# Mutating a minibinder against undecaprenyl-phosphate mannosyltransferase

The target was a bacterial undecaprenyl-phosphate mannosyltransferase.

Target sequence: MRVAVVIPVYNEARWVRAAVERLLATPAPAPPGGAPCERTIILVDDGSTDGTTEIVEAMGTEGLTTPVHHGVNCGKGAALRTGFQRALDLGADIVLVHDADLEYDPADHAAALAPILDGRADAVVGSRFIGQTHRVLYYWHYIANKVITTFCGMVTNLNLSDVECCTKAFTAEALRKMTLTENRFGIEIEMIARVARARLSDPGADSPKAPHAMPPRVRRARVYEVAVSYSGRTYEEGKKITWQDGAAALWCIVKHGLL

Starting binder: GASEFFRLMALAHERLQERYDYSRDERAAVNSAISTLRSLEDRARRNEDEGGDEDEVNRMLAEAHKAIGAAATFVMRSRAAQ

Backbone model:
Amino acid sequence: MRVAVVIPVYNEARWVRAAVERLLATPAPAPPGGAPCERTIILVDDGSTDGTTEIVEAMGTEGLTTPVHHGVNCGKGAALRTGFQRALDLGADIVLVHDADLEYDPADHAAALAPILDGRADAVVGSRFIGQTHRVLYYWHYIANKVITTFCGMVTNLNLSDVECCTKAFTAEALRKMTLTENRFGIEIEMIARVARARLSDPGADSPKAPHAMPPRVRRARVYEVAVSYSGRTYEEGKKITWQDGAAALWCIVKHGLL
Amino acid sequence: GASEFFRLMALAHERLQERYDYSRDERAAVNSAISTLRSLEDRARRNEDEGGDEDEVNRMLAEAHKAIGAAATFVMRSRAAQ
Repeated sequence: MRVAVVIPVYNEARWVRAAVERLLATPAPAPPGGAPCERTIILVDDGSTDGTTEIVEAMGTEGLTTPVHHGVNCGKGAALRTGFQRALDLGADIVLVHDADLEYDPADHAAALAPILDGRADAVVGSRFIGQTHRVLYYWHYIANKVITTFCGMVTNLNLSDVECCTKAFTAEALRKMTLTENRFGIEIEMIARVARARLSDPGADSPKAPHAMPPRVRRARVYEVAVSYSGRTYEEGKKITWQDGAAALWCIVKHGLL
Repeated sequence: GASEFFRLMALAHERLQERYDYSRDERAAVNSAISTLRSLEDRARRNEDEGGDEDEVNRMLAEAHKAIGAAATFVMRSRAAQ
């Protein structure tokens, strides 16, 4: 089974190699009783200007990653969409999002992929708030996140605890059914809204009973939530939740979940 | 500002009701949250006019979370019983 780890990167010259090496030191996930997945790292350089581009190329030449470059900065969402398409073109069975900034621990990947690898899930969304140990956010940033997350749950009918968590995984089938358009951080909510609306093939549940009474059989994506370790940067935790960020999040939920 | 956020949250919940075929009781639960959010919009606007007390904004966020959460809990329990 092929897993593509898509890593968007922008101006992380100091940390991008360390992030990749930490991921490579982590055992590749394996299905129960099966061989380890074939893991490919797709590193999407989103028009970096601080030396990151050269480091990304060097790791590609070393055979550590599959590099992809944007000519200019297009946004995290655009970088993820580019990486997702490359993953599908390379024949990935599963796509996993991982950030290049050391805030998320690649040791979580085995637990995050387990529901997909054992056939229970079509998508996984990480949560910073359900694990045994996680970094504490400022209370009011946490409450603002909970307001947004609760509304997203009502719209999508998914009982998620953290819609802003960057760790997400999808089967290739689910990803192909998700039309993604956001160029910036709205992509995080868009992925949730689109997977919730995705209709997947259901070929094995029921046999056709009569030829002329058979509409196409589809099902909703099965979404699991997993705990992730998060150790956000000292000042950048919560990415400073502004009222404009809150409004943008609400708009993304409405735009992608209801319209 | 805070008042705009509560206004947009109320409008978003109205859009939610237009999208889904909720029962009478489910709509009542969502309408209760909308009413609270509209009240918070007005309260936040007055707070902004009076200098913007941040502790008051935090209390309003807690009230919004409670109201939205109550509606979400009711709707989810109601639909699970179907």

Every structure and binding outcome here was computed, and none was measured in an experiment.

## Y20E + A62I

We began with the starting binder as our working design. Its loop residue Y20 packed against target V155 and hydrogen-bonded to that residue's backbone, while A62, in helix 3, grazed target W140 and I143.

The mutant scored level with the working design, which we kept. E20 found no steady partner, and I62 only brushed target Y139 and I143. Perhaps the tyrosine's hydrogen bond mattered little in this pose.

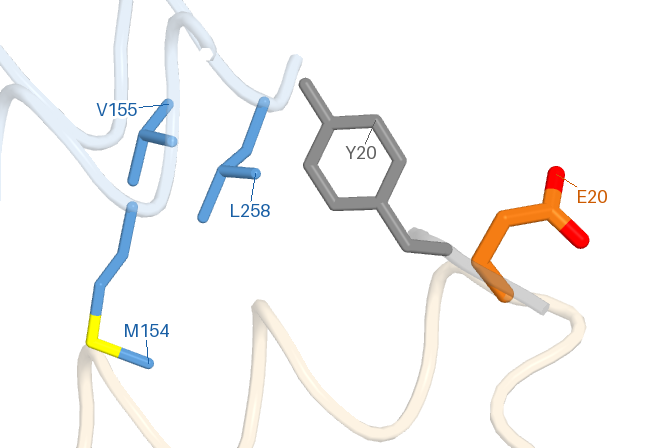
Y20E near target M154, V155 and L258, with the old side chain gray, the new one orange and target residues blue. Throughout, dashed lines are the polar contacts of just the one model drawn; the discussion ignores those that don't recur across predictions.

## F5L + R15E

Next came helix 1, where F5 nestled among target V147, I148, W243, G246 and L250, and R15 leaned on target L258.

This pair scored far below the working design, and no reliable pose emerged. Leucine may have underfilled the phenylalanine's hydrophobic site, although the charge reversal at 15 could also have been responsible.

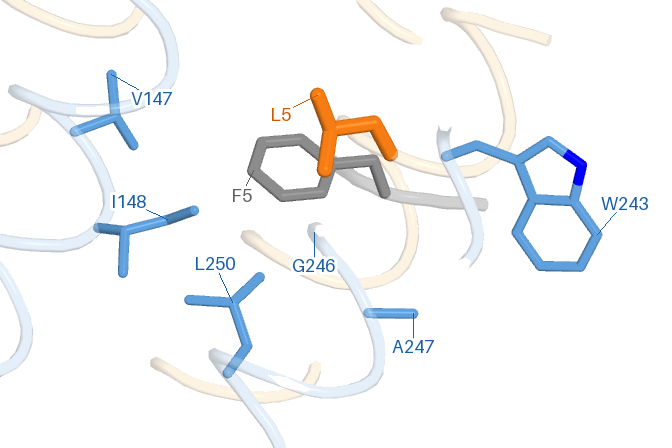
F5L among target V147, I148, W243 and L250.

## G1P + A62V

Here both positions were peripheral: G1 just reached target W243, and A62 skimmed target W140 and I143.

The result fell below the working design, with the binder's placement uncertain. Such faint original contacts did not explain the drop.

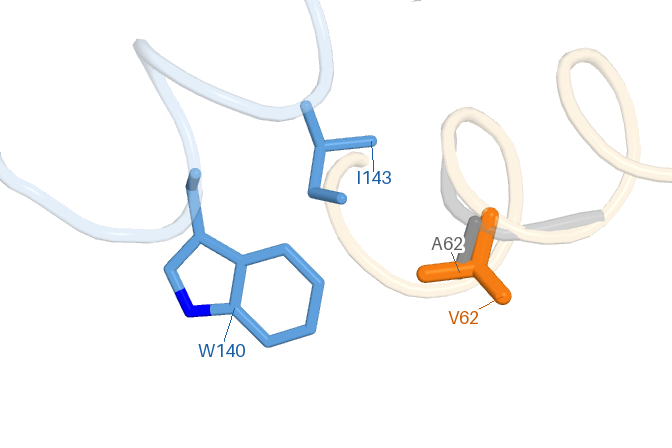
A62V beside target W140 and I143.

## A2Y + H13D + L16I

In helix 1, A2 touched target W243, H13 lay against target F151 and M154, and L16 met those two plus V155 and L258.

Together, the mutations scored far below the working design and left no trustworthy pose. Aspartate against a greasy surface was a plausible cause, but so were the added bulk at 2 and the altered branching at 16.

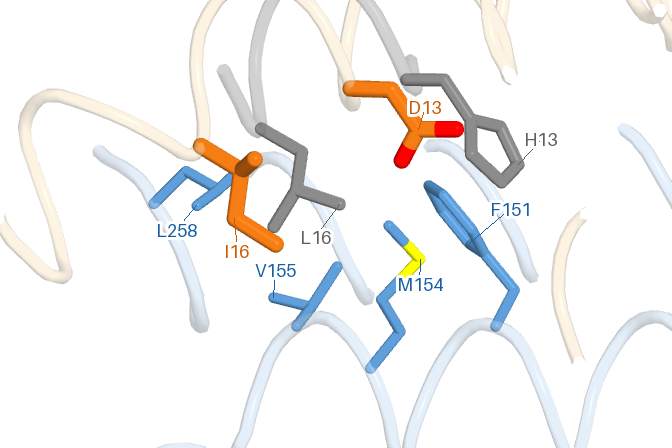
L16I and H13D near target F151, M154, V155 and L258.

## G1A + F5H

We returned to G1, at the fringe of target W243, and F5, in the hydrophobic site between target V147 and L250.

Far below the working design was where this one landed, without a dependable pose. Histidine kept a ring, but a smaller, more polar one that probably suited the site poorly. G1A's share was unknown.

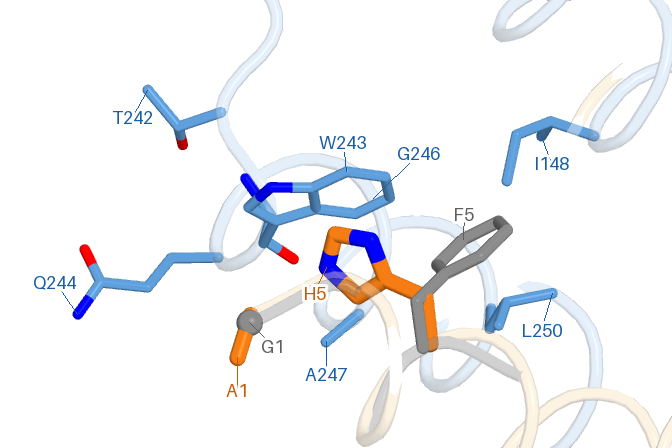
F5H and G1A, laid onto the earlier design's pose, near target I148, W243 and L250.

## R19D + A72R

Binder R19 packed on target L258, close to the like charge of target R197. In helix 3, A72 rested on target M154.

The mutant scored far below the working design, and its docking was unresolved. Any relief of repulsion at 19 may have been outweighed by forcing a long, charged arginine into alanine's place.

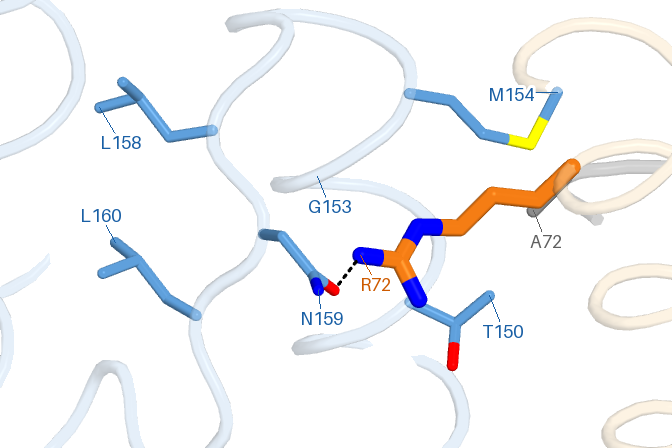
A72R near target T150, G153 and M154.

## G1S + H13L + N58E

Before these mutations, G1 barely reached target W243, H13 contacted target F151 and M154, and N58, in helix 3, lay on target W140.

The trio scored below the working design. With no convincing pose, and with leucine a chemically reasonable partner for that hydrophobic patch, the cause remained unclear.

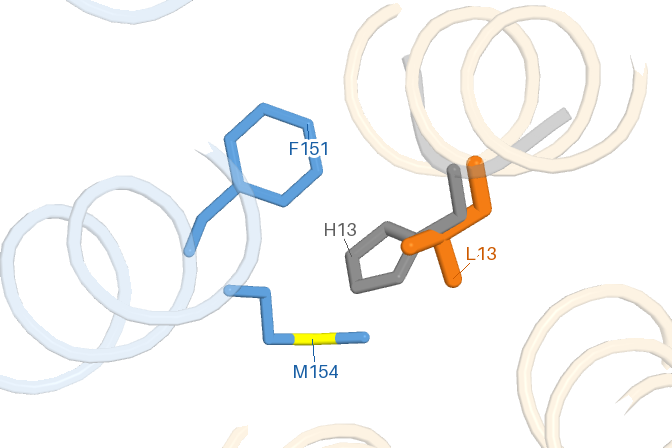
H13L beside target F151 and M154.

## F5M + L16E

Both original side chains were well embedded, F5 between target V147 and L250, and L16 against target F151, M154, V155 and L258.

This combination came in far below the working design and could not be placed reliably. Burying glutamate among nonpolar residues was probably costly, and flexible methionine may have been a poor substitute for a flat ring.

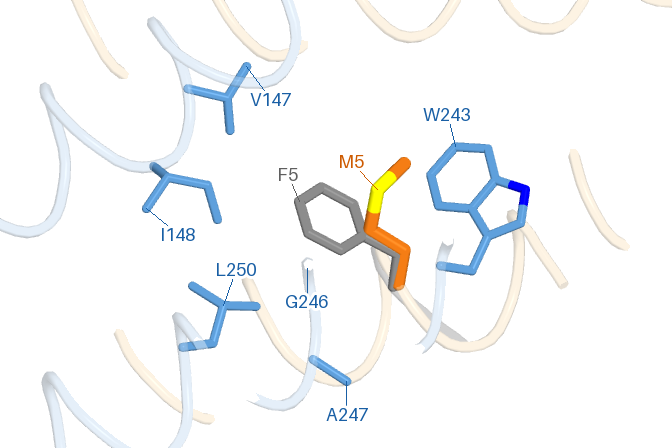
F5M, laid onto the earlier design's pose, among target V147, I148, W243 and L250.

## R19N + Y20Q

At the end of helix 1, R19 touched target L258 near the positive R197, and Y20 held its hydrogen bond to the target's V155 backbone.

The pair scored above the working design and replaced it. N19 still packed on L258, whereas Q20 only brushed V155 and L258, and binder H13 lost touch with target M154. With contacts thinning, the predicted gain may have come from removing the repulsion with R197, though neither mutation was tested alone.

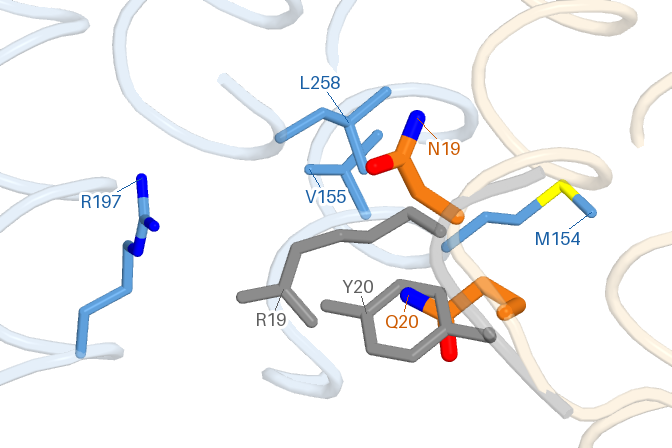
Y20Q and R19N near target V155, R197 and L258.

## F5Y + Q20Y

In the new working design, F5 sat against target V147, W243, G246 and L250, and Q20 grazed target V155 and L258.

The mutant scored far below it, yielding no credible pose. Since tyrosine at 20 had been tolerated at the start, suspicion fell on F5Y, whose hydroxyl may have lacked room or a polar partner.

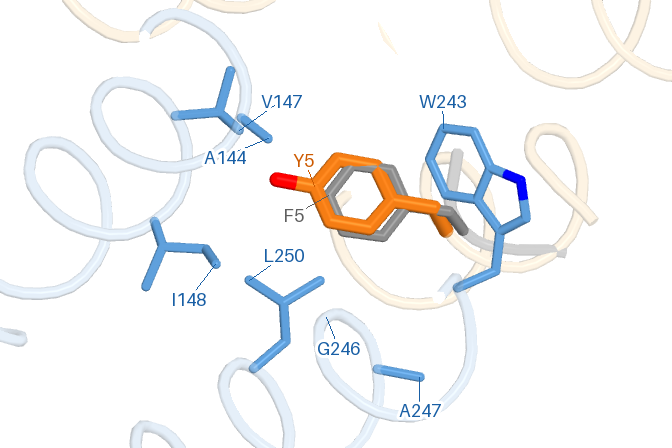
F5Y among target V147, W243, G246 and L250.

## H13F + Q20Y + H65F

Binder H13 now touched only target F151, and Q20 barely met target V155 and L258. In helix 3, H65 lay on target I143, K146 and V147.

These three scored far above the working design and were carried forward. The pose shifted, and F65 took over the site once held by binder F5, packing on target V147, I148, W243, G246 and L250. F13 spanned target F151 and M154, while Y20 regained its hydrogen bond to the V155 backbone and packed on target N157.

Helix 1 moved too. F5 left target V147 and W243 and picked up A247, A2 let go of W243, and L8 and M9 reached target W251 and V254, respectively. Two nonpolar rings probably matched this surface better than histidines, although no mutation could be credited alone.

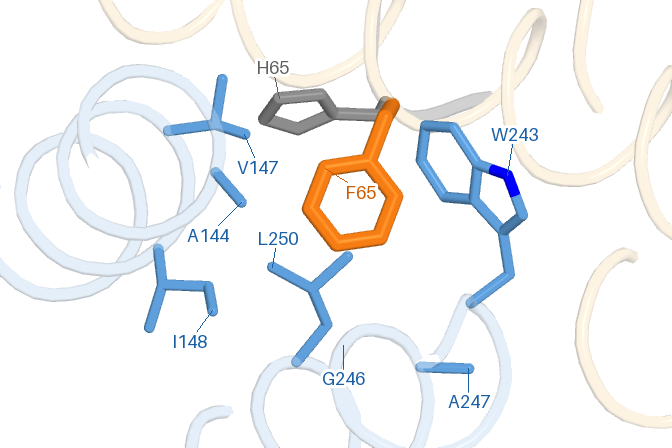
H65F, with the old binder laid onto the new pose, among target V147, I148, W243 and L250.

## A12M + F65I + A72Q

In the shifted pose, binder A12 faced target V254, F65 filled the site beside target W243, and A72 met target T150, F151 and M154.

The mutant dropped far below the working design, with no well-defined pose. Isoleucine may have left a cavity, or the two longer side chains may have crowded places where alanine fitted closely.

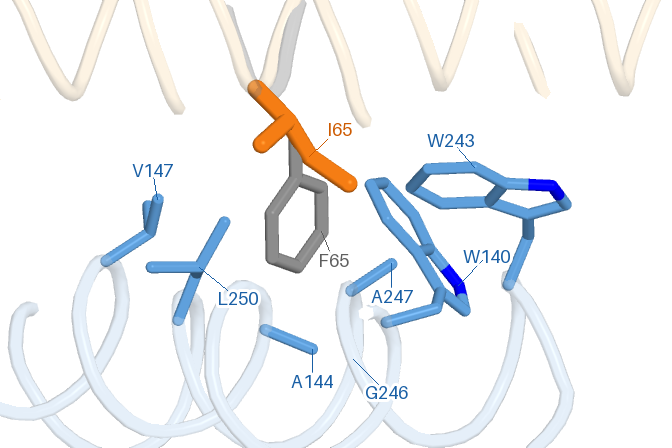
F65I, laid onto the earlier design's pose, near target V147, W243 and L250.

## L61M + A62I

These neighbors in helix 3 both packed on target W243.

Changing them put the mutant far below the working design. M61 still touched W243, but I62 had no steady target contact. A62I had been tolerated alongside Y20E in the original pose, so the shift may have made position 62 more sensitive to size. L61M could not be excluded.

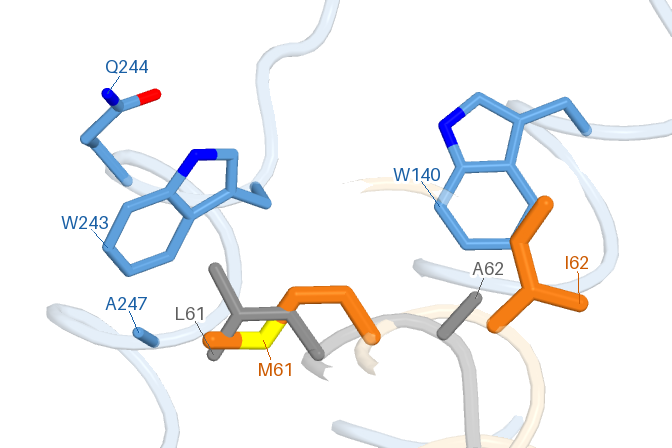
L61M and A62I near target W140, W243, Q244 and A247.

## M9N + Y20M

Binder M9 lay across target F151, L250 and V254, while Y20 bonded to the target's V155 backbone and touched N157.

This mutant also scored far below the working design, and its pose was uncertain. Short, polar asparagine probably covered the hydrophobic patch badly. Methionine could not make the tyrosine's hydrogen bond, but earlier mutants had managed without it.

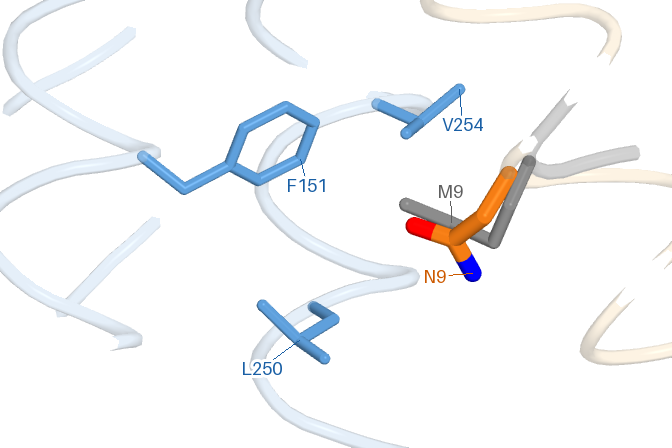
M9N beside target F151, L250 and V254.

## N19R + K66F

Binder N19 only skimmed target L258, and K66, in helix 3, had no lasting target contact.

The pair scored above the working design and took its place. R19 packed on L258 and hydrogen-bonded to the backbone of target G257, and F66 packed on target W243. Binder L61 gained target Q244, while M9 lost target L250.

Why might arginine suit a position it had earlier vacated? The shifted pose apparently offered a backbone partner without the close approach to target R197. The added aromatic contact could equally have supplied the predicted gain.

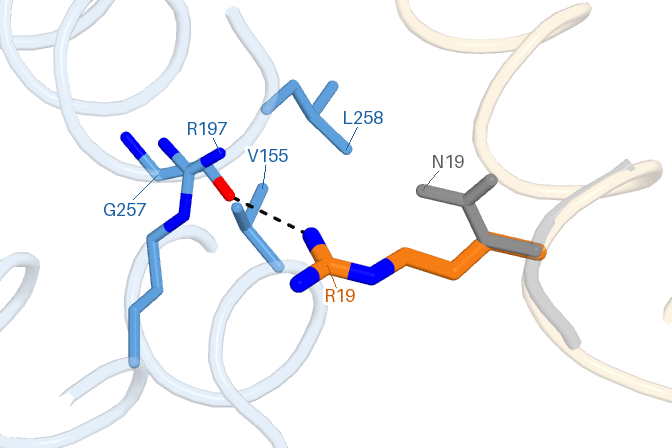
N19R near target V155, R197, G257 and L258.

## What the target wanted

That last mutant was the best overall and scored far above the start, with a confidently predicted interface. Positions 19 and 20 had returned to their original residues, leaving H13F + H65F + K66F.

Final binder: GASEFFRLMALAFERLQERYDYSRDERAAVNSAISTLRSLEDRARRNEDEGGDEDEVNRMLAEAFFAIGAAATFVMRSRAAQ

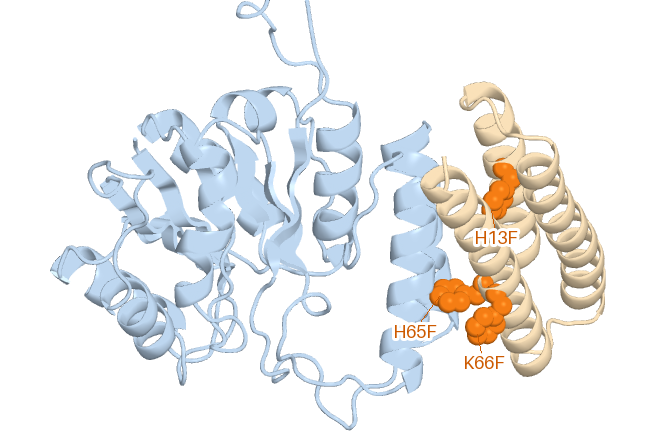
The final complex, with the target pale blue, the binder pale orange and side chains that differ from the start as orange spheres.

The predictions favored broad hydrophobic coverage by binder helices 1 and 3. Phenylalanine at 65 filled the site lined by target A144, V147, I148, W243, G246 and L250, with L61, A62 and F66 gathered around W243. Nonpolar M9, F13 and L16 covered target F151, M154, V155, V254 and L258, supported by I68 and M76, with small alanines at 12 and 72. At the edge, R15, R19 and Y20 hydrogen-bonded to the target backbone at L258, G257 and V155, respectively.

The predictions disfavored mutants with polar or charged residues at 9 or 16, aspartate at 13, larger side chains at 12 or 72, isoleucine at 65 or, after the shift, L61M + A62I. Every replacement of F5, all tried in the original pose, also scored far lower. Because mutations always came in groups, these preferences remained inferences.